Researcher: The target is a Rieske domain-containing protein from an unclassified Oleiphilus, possibly just one domain of it: MSHYHHVCSLEDLKKAQTLGYEIEDHEGFLVMNNTNVLAYRNSCPHIGMNLEFSENTFLEPDGRYIQCAMHGALFEIDTGLCIHGPCLNQYLEPVQVKVEDDQVLVSI

The starting minibinder is: QRTRKEKIKAFLAEVSFDMAAALLDAFGIPESEQAEYIGIPGEEFERRYREFKAKHSSPEQVAFRRRQAEKVRRYLRRQ

Folding the sequences together gives this model.
């Protein structure tokens, strides 16, 4: 059975645009894309380290792509596909996410 | 078997300047030694390091980077 863990309110995610989280050994991040909530494992395919240089900051400055701070790899927000950098054509690992009663929950 | 310095230099070749400078700061490596770890001329290093510090020196940023640097230390120990 999937087990969902609370991460944050939808309101907080909308304000932040992106948020990192940690639940036990699982590290992930949330991204708001228009009205969709997406989640990915916080592990860059390049060398398996966390993506962010600054806390809760996962997008390049224009907000168009997820960016890994290590070598500036860029990922499509909707698919996690790397479109630039040393991990070209590899994917971020998606995490199951849902919104219930205006709360964001992830399955690990 | 590579030394700790050699492991750090090899890892830093994989990362951006700002990430490298942040990690070296968090490892306690003095600014005067960082150019050699990163592998760029000292004059170029000084300019880029000044720009990095101007952008990334709040206490919150420093604390976050120290936490991330500990994860990198653990990774390097296992290498």
């Amino acid at each position: 059975m999937s087990h969902y863990h609370h991460v944050c309110s939808l309101e907080d995610l909308k304000k932040a645009q992106t948020l990192g989280y940690e639940i036990e050994d699982h590290e992930g991040f949330l991204v708001m894309n228009n009205t969709n909530v997406l989640a990915y494992r916080n592990s860059c395919p390049h060398i398996g380290m966390n993506l962010e240089f600054s806390e809760n900051t996962f997008l390049e400055p224009d907000g168009r792509y997820i960016q890994c701070a290590m070598h500036g790899a860029l990922f499509e927000i909707d698919t996690g596909l790397c479109i630039h950098g040393p991990c070209l054509n590899q994917y971020l690992e998606p995490v199951q996410v849902k919104v219930e009663d205006d709360q964001v929950l992830v399955s690990i | 078997q590579r030394t700790r310095k050699e492991k750090i230099k090899a890892f830093l070749a994989e990362v951006s300047f700002d990430m490298a400078a942040a990690l070296l700061d968090a490892f306690g490596i003095p600014e005067s030694e960082q150019a050699e770890y990163i592998g760029i001329p000292g004059e170029e290093f000084e300019r880029r390091y000044r720009e990095f510090k101007a952008k990334h020196s709040s206490p919150e940023q420093v604390a976050f980077r120290r936490r991330q640097a500990e994860k990198v230390r653990r990774y390097l120990r296992r290498q």

Where does it sit?

Modeller: Mainly on target loops, spanning His46 to Glu55 and around Met70. Binder Asp18, Met19, Ala22, His56, Phe64 and Arg65 gather around target Phe53, while binder Arg67 and Lys71 form salt bridges with target Glu55 and Glu27, respectively. All structures and binding effects here are computed estimates that await experimental confirmation.

Researcher: Quick check on His56→Tyr/Gln68→Thr in the binder: gain, loss, or wash?

Modeller: A predicted gain, making this the incumbent, the best design so far and the base for further substitutions. Loop residue 56 still lies against target Phe53, now with a larger ring. In helix 5, residue 68 trades a hydrogen bond to target Asn50 for a graze of Met70.

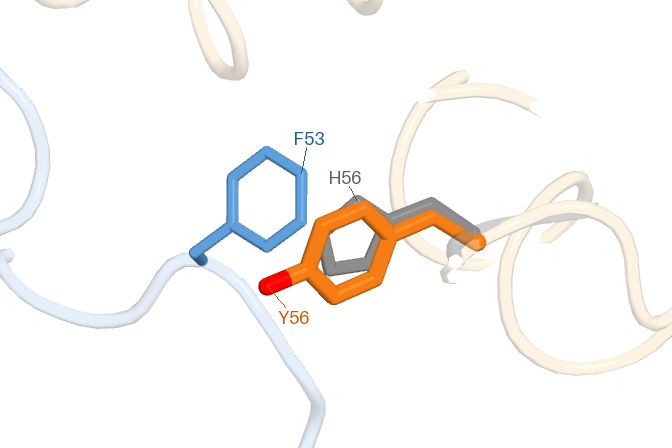
His56→Tyr beside target Phe53, with the old side chain gray, the new one orange and the target blue. Here and below, any dashes link polar atoms that lie close in one sampled model; some don't hold up in repeat predictions, and the text doesn't count them.

Researcher: Tell me what Met19→Gln/Tyr56→Glu does to affinity.

Modeller: Lowers it sharply in the prediction, leaving no reliable pose. Met19, in helix 2, normally meets target Phe53, Ala69 and Met70, and Tyr56 also covers Phe53. An amide and a carboxylate probably suit that greasy patch poorly.

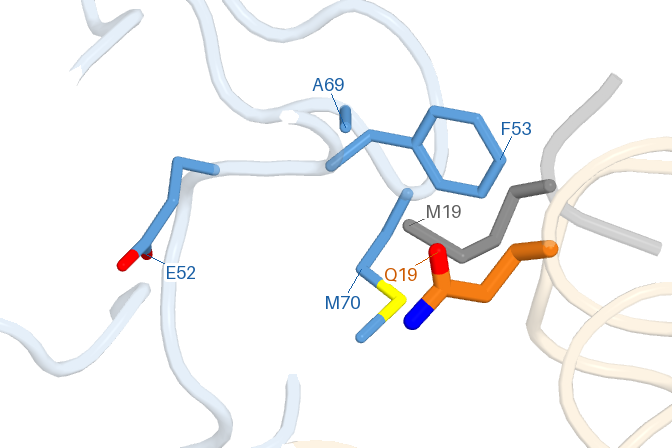
Met19→Gln with target Glu52, Phe53, Ala69 and Met70.

Researcher: Describe how the Arg65→Asp variant binds compared with the incumbent.

Modeller: It is predicted to bind much more tightly, and takes over. In the previous design, Arg65 in helix 5 has no persistent contact, and Asp65 only brushes target Phe53. The benefit may be indirect: binder Gln61, a turn away, gains hydrogen bonds to target Ser54 and the Phe53 backbone.

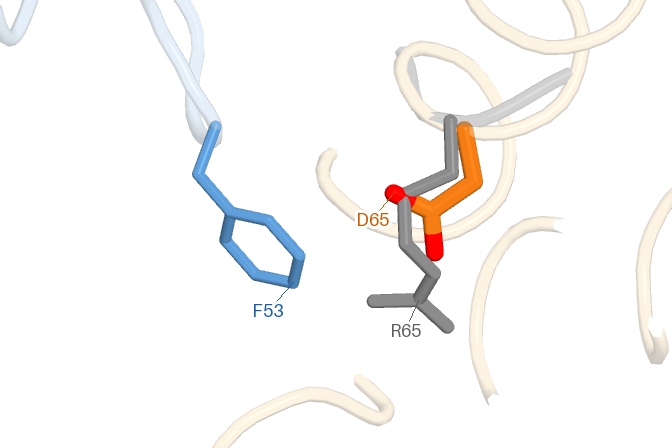
Arg65→Asp with target Phe53.

Researcher: Characterise the effect of Met19→Leu.

Modeller: Unfavourable: modelled binding suffers. Leucine keeps target Phe53 and Met70 but loses Ala69, suggesting that methionine's longer, unbranched chain matters beyond simply being hydrophobic.

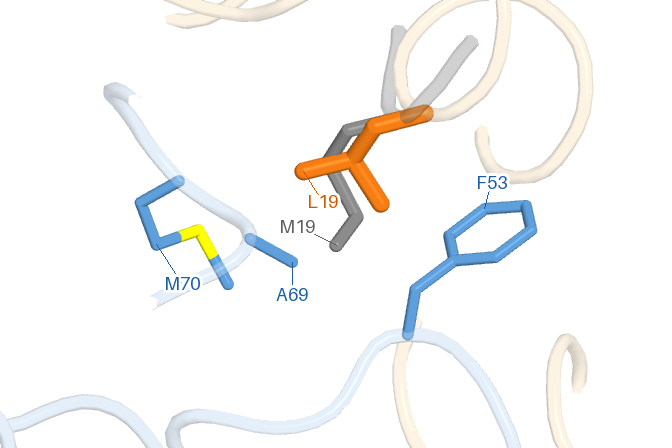
Met19→Leu with target Phe53, Ala69 and Met70.

Researcher: Tell me whether Gln61→Phe/Arg67→Tyr affects binding.

Modeller: It seems to: predicted binding weakens greatly. Phe61 loses the glutamine's hydrogen bonds and finds no lasting contact. Tyr67 exchanges the salt bridge to target Glu55 for a hydrogen bond to Glu52 and packing along that loop. The pose shifts, taking binder Met19 off target Ala69 and Met70.

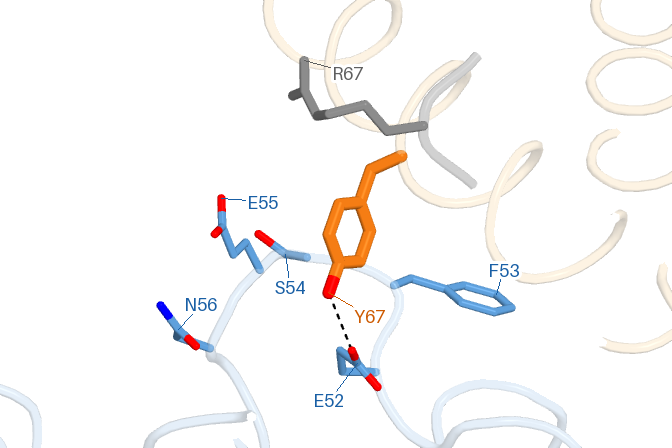
Arg67→Tyr with target Glu52 through Asn56, the old binder laid onto the new pose.

Researcher: Should Phe11→Asn/Glu14→Asp be avoided?

Modeller: Yes, computed binding drops steeply. In helix 1, Phe11 rests on target Ile47 and Met70, whereas Asn11 merely skims His71. Asp14 still touches target His71 but lacks Glu14's backbone hydrogen bond to it. Either loss could contribute.

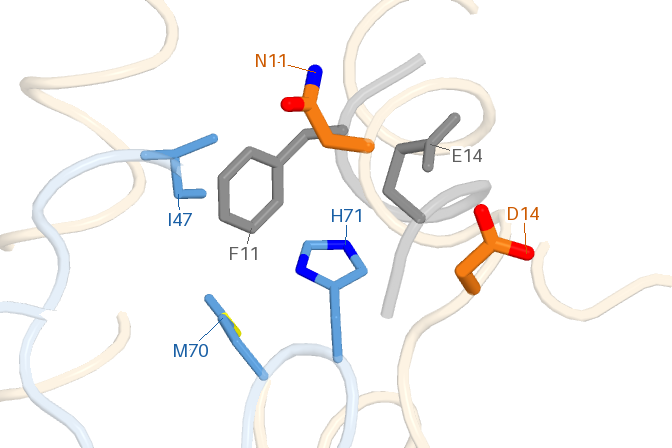
Phe11→Asn/Glu14→Asp with target Ile47, Met70 and His71.

Researcher: Is Tyr56→Pro/Gln61→Leu a gain, loss, or wash?

Modeller: A large predicted loss, with no dependable placement of the binder. The pair removes both a ring against target Phe53 and an amide that bonds to that loop; proline may also distort the binder's own loop.

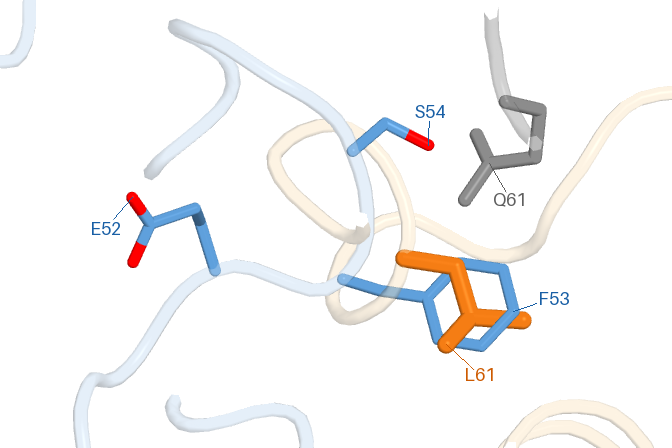
Gln61→Leu with target Glu52, Phe53 and Ser54, the variant laid onto the earlier design's pose.

Researcher: What does Val72→Leu do to affinity?

Modeller: Lowers it, as modelled. Val72, in helix 5, lightly touches target Met49 and Met70. Leucine settles against Met49, as does binder Phe11, so the contacts don't readily explain the decline.

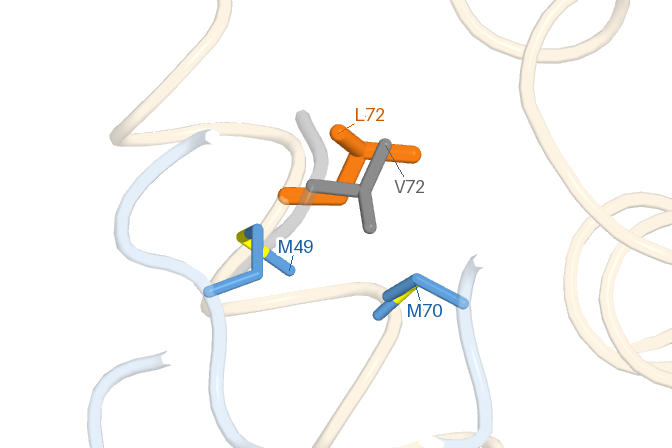
Val72→Leu with target Met49 and Met70.

Researcher: How does the Ser16→Leu/Phe64→Arg variant compare with the incumbent?

Modeller: It is expected to bind far more weakly, and its pose is uncertain. Loop residue Ser16 only grazes target Ala69 and Met70, but Phe64, in helix 5, lies along target Glu52 through Glu55. Losing that broad ring contact is a plausible cause, though leucine's bulk may also matter.

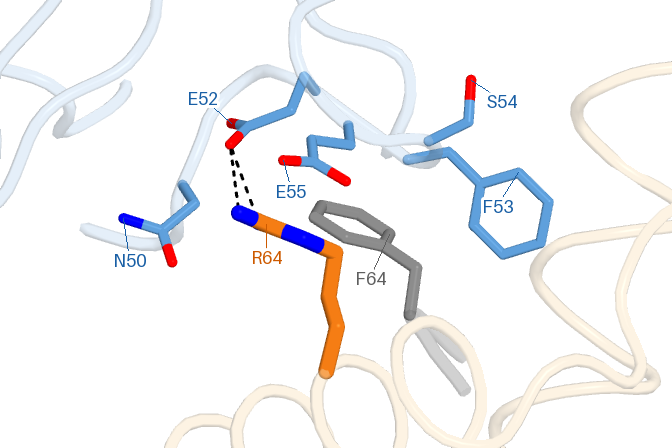
Phe64→Arg with target Asn50 and Glu52 through Glu55.

Researcher: Characterise the effect of Val15→Leu/Phe64→Tyr.

Modeller: Strongly unfavourable in the prediction. Loop residue 15 stays against target Met70. Tyr64 hydrogen-bonds to target Glu52 but leaves Ser54 and Glu55. Binder Arg67 also loses its salt bridge, and Met19 its contact with target Ala69. The new bonds apparently cannot compensate.

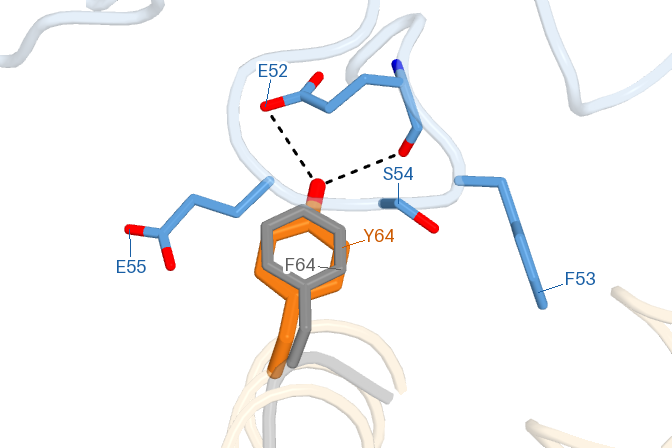
Phe64→Tyr with target Glu52, Phe53, Ser54 and Glu55.

Researcher: Does Tyr56→His affect binding?

Modeller: It seems to: computed binding weakens greatly. This reversal isolates residue 56 and supports keeping tyrosine. Both rings touch target Phe53, so the difference may lie in tyrosine's broader, less polar ring face.

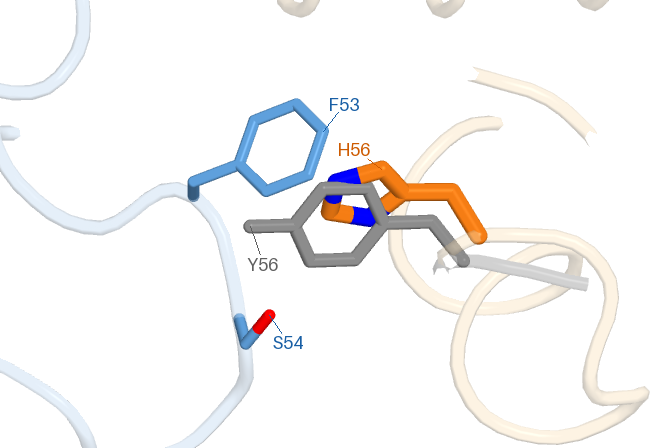
Tyr56→His with target Phe53 and Ser54.

Researcher: Should Gln61→Met/Asp65→His be avoided?

Modeller: Yes, predicted binding drops. Met61 preserves packing against target Phe53 and Ser54 but gives up the hydrogen bonds. His65 adds its own bond to the target Phe53 backbone, seemingly an inadequate replacement.

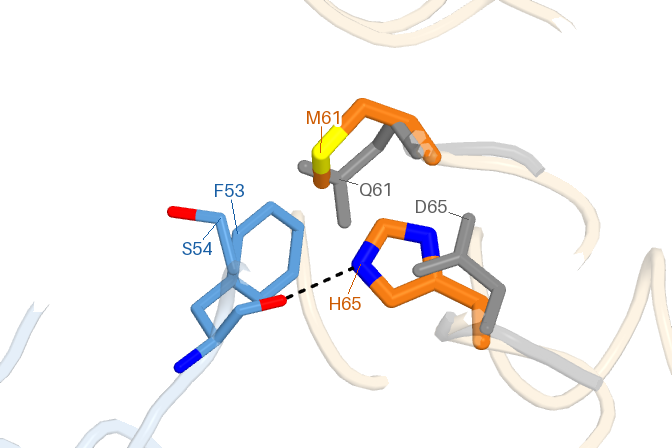
Gln61→Met/Asp65→His with target Phe53 and Ser54.

Researcher: Quick check on Val15→Ser/Thr68→Arg: gain, loss, or wash?

Modeller: A computed gain, and the new incumbent. Where Thr68 hardly reaches target Met70, Arg68 lies against it and hydrogen-bonds to the Phe53 backbone. Ser15 trades valine's packing for faint contact with target Met70 and His71, and binder Arg67 loses its salt bridge. Arginine's reach may outweigh those losses, but neither substitution is tested alone.

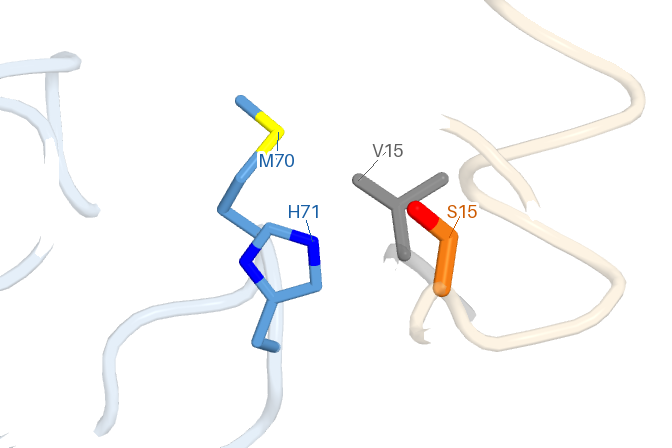
Val15→Ser with target Met70 and His71.

Researcher: Tell me what Tyr56→Asn/Arg68→Gln does to affinity.

Modeller: Lowers it substantially, by prediction. Asn56 still touches target Phe53, but without a ring. Gln68 sits against target Asn50, giving up arginine's hold on Phe53 and Met70. Both changes plausibly loosen the same patch.

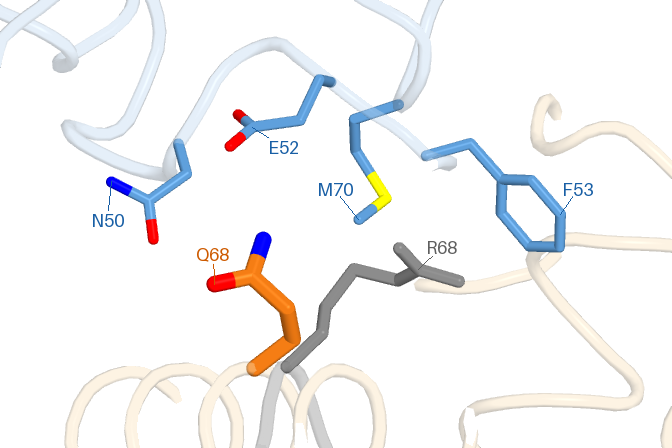
Arg68→Gln with target Asn50, Glu52, Phe53 and Met70.

Researcher: Describe how the Gln61→Thr/Lys71→Arg variant binds relative to the incumbent.

Modeller: Much more weakly, as modelled. Arg71, in helix 5, retains lysine's salt bridge to target Glu27 and hydrogen bond to Asn50. Suspicion therefore falls on Thr61, which makes no stable contact and is probably too short to reach the target loop.

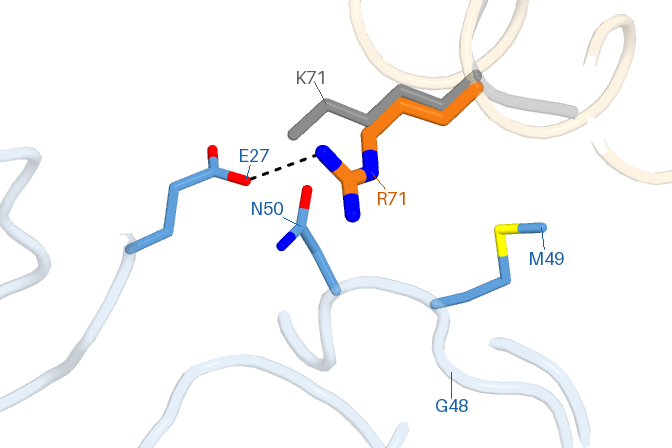
Lys71→Arg with target Glu27, Gly48, Met49 and Asn50.

Researcher: Characterise the effect of Phe11→Ile/Arg68→Phe.

Modeller: Very unfavourable: predicted binding suffers, and no trustworthy pose emerges. Both original residues touch target Met70. Isoleucine offers less surface there, and a phenyl ring cannot supply arginine's hydrogen bond, so the damage may come from both sides.

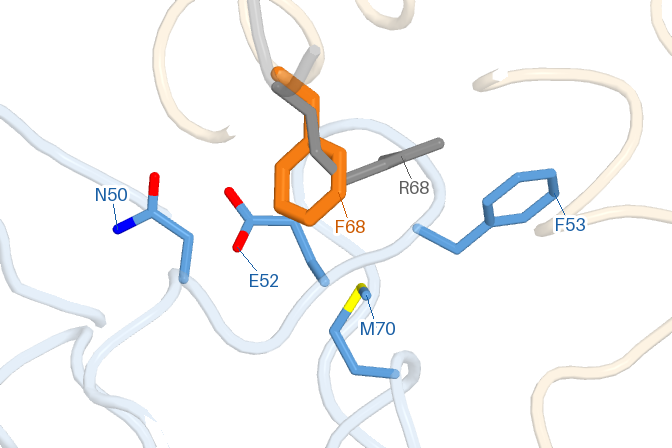
Arg68→Phe with target Asn50, Glu52, Phe53 and Met70.

Researcher: Tell me whether Ala22→Leu/Gln61→Ile affects binding.

Modeller: It seems to: modelled binding weakens markedly. Residue 22, in helix 2, still meets target Phe53, but Ile61 loses the glutamine's contacts. Binder Phe64 leaves target Phe53 and binder Glu14 leaves target His71, although Arg68 gains a bond to the target Glu52 backbone. Lost hydrogen bonds or crowding by leucine could be responsible.

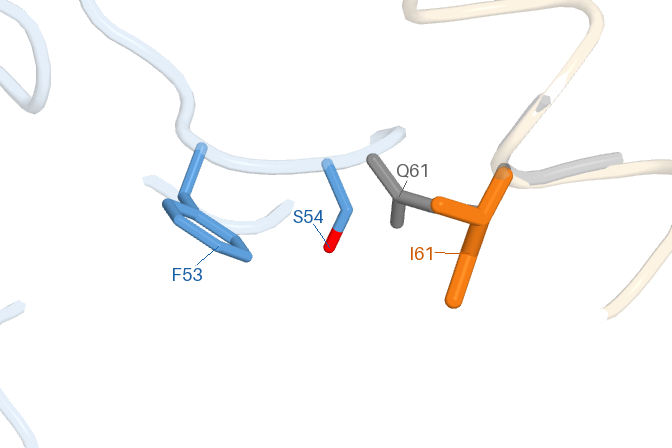
Gln61→Ile with target Phe53 and Ser54.

Researcher: Should Asp65→His/Arg68→Glu be avoided?

Modeller: Yes, expected binding falls steeply. His65 again bonds to the target Phe53 backbone, but Glu68 abandons that backbone and Met70 for target Asn50, and binder Phe64 loses target Glu55. A negative charge may also be unwelcome beside this acidic loop.

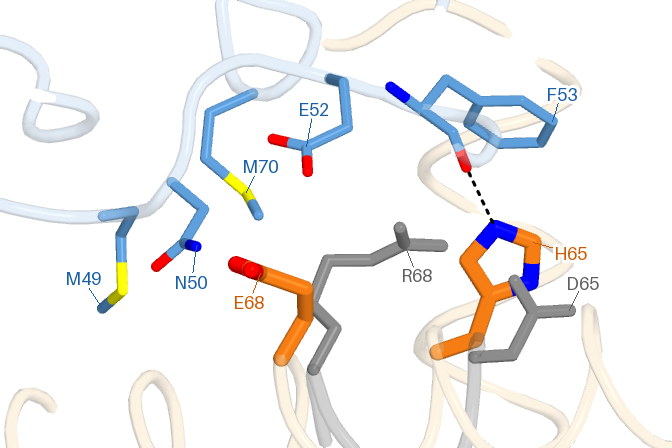
Asp65→His/Arg68→Glu with target Met49, Asn50, Glu52, Phe53 and Met70.

Researcher: And Tyr56→Val/Phe64→Tyr: gain, loss, or wash?

Modeller: A large computed loss. Val56 no longer holds target Phe53, while Tyr64 hydrogen-bonds to target Glu52 but loses Ser54. Both Tyr64 variants fare poorly, though each carries another substitution, so the hydroxyl's share is unknown.

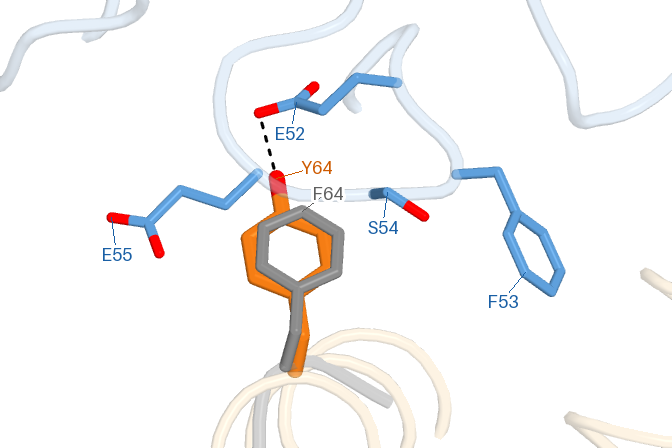
Phe64→Tyr with target Glu52 through Glu55.

Researcher: Which design is best overall?

Modeller: The incumbent carrying Val15→Ser/His56→Tyr/Arg65→Asp/Gln68→Arg relative to the start. It is predicted to bind far better than the starting design, with a confidently modelled interface: QRTRKEKIKAFLAESSFDMAAALLDAFGIPESEQAEYIGIPGEEFERRYREFKAKYSSPEQVAFDRRRAEKVRRYLRRQ

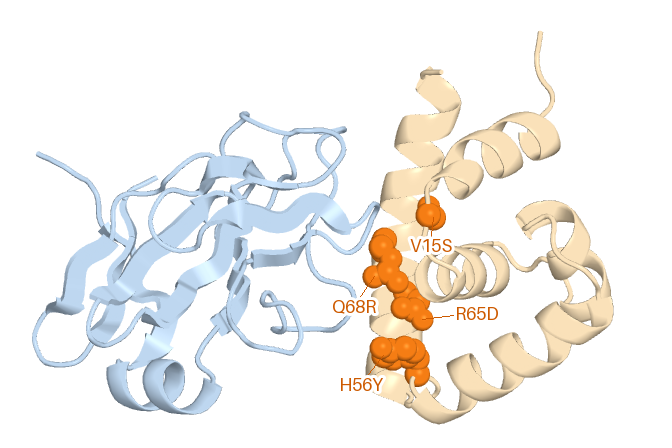
The final complex, target pale blue and binder pale orange, with side chains that differ from the start as orange spheres.

Researcher: What does this target want from a binder?

Modeller: The predictions favour enclosing target Phe53 with the binder's aromatic Tyr56 and Phe64 and flexible Met19, alongside Asp18 and Ala22. Single substitutions support tyrosine over histidine at 56, methionine over leucine at 19, and aspartate over arginine at 65.

They also favour long hydrogen-bond donors reaching the target Phe53 backbone: binder Gln61, which also bonds to target Ser54, and binder Arg68. That evidence comes from paired substitutions, but every variant replacing either fares worse. Around this centre, hydrophobic binder Phe11, Val72 and Tyr75 cover the target's Ile47, Met49 and Met70 patch, and positive Lys71 pairs with target Glu27.

The predictions discourage stripping the rings from binder positions 11, 56 or 64, putting short or hydrophobic side chains at 61, and placing an acid at 68. Added contacts seem a poor bargain when they cost the existing hold on target Phe53, Ser54 and Met70.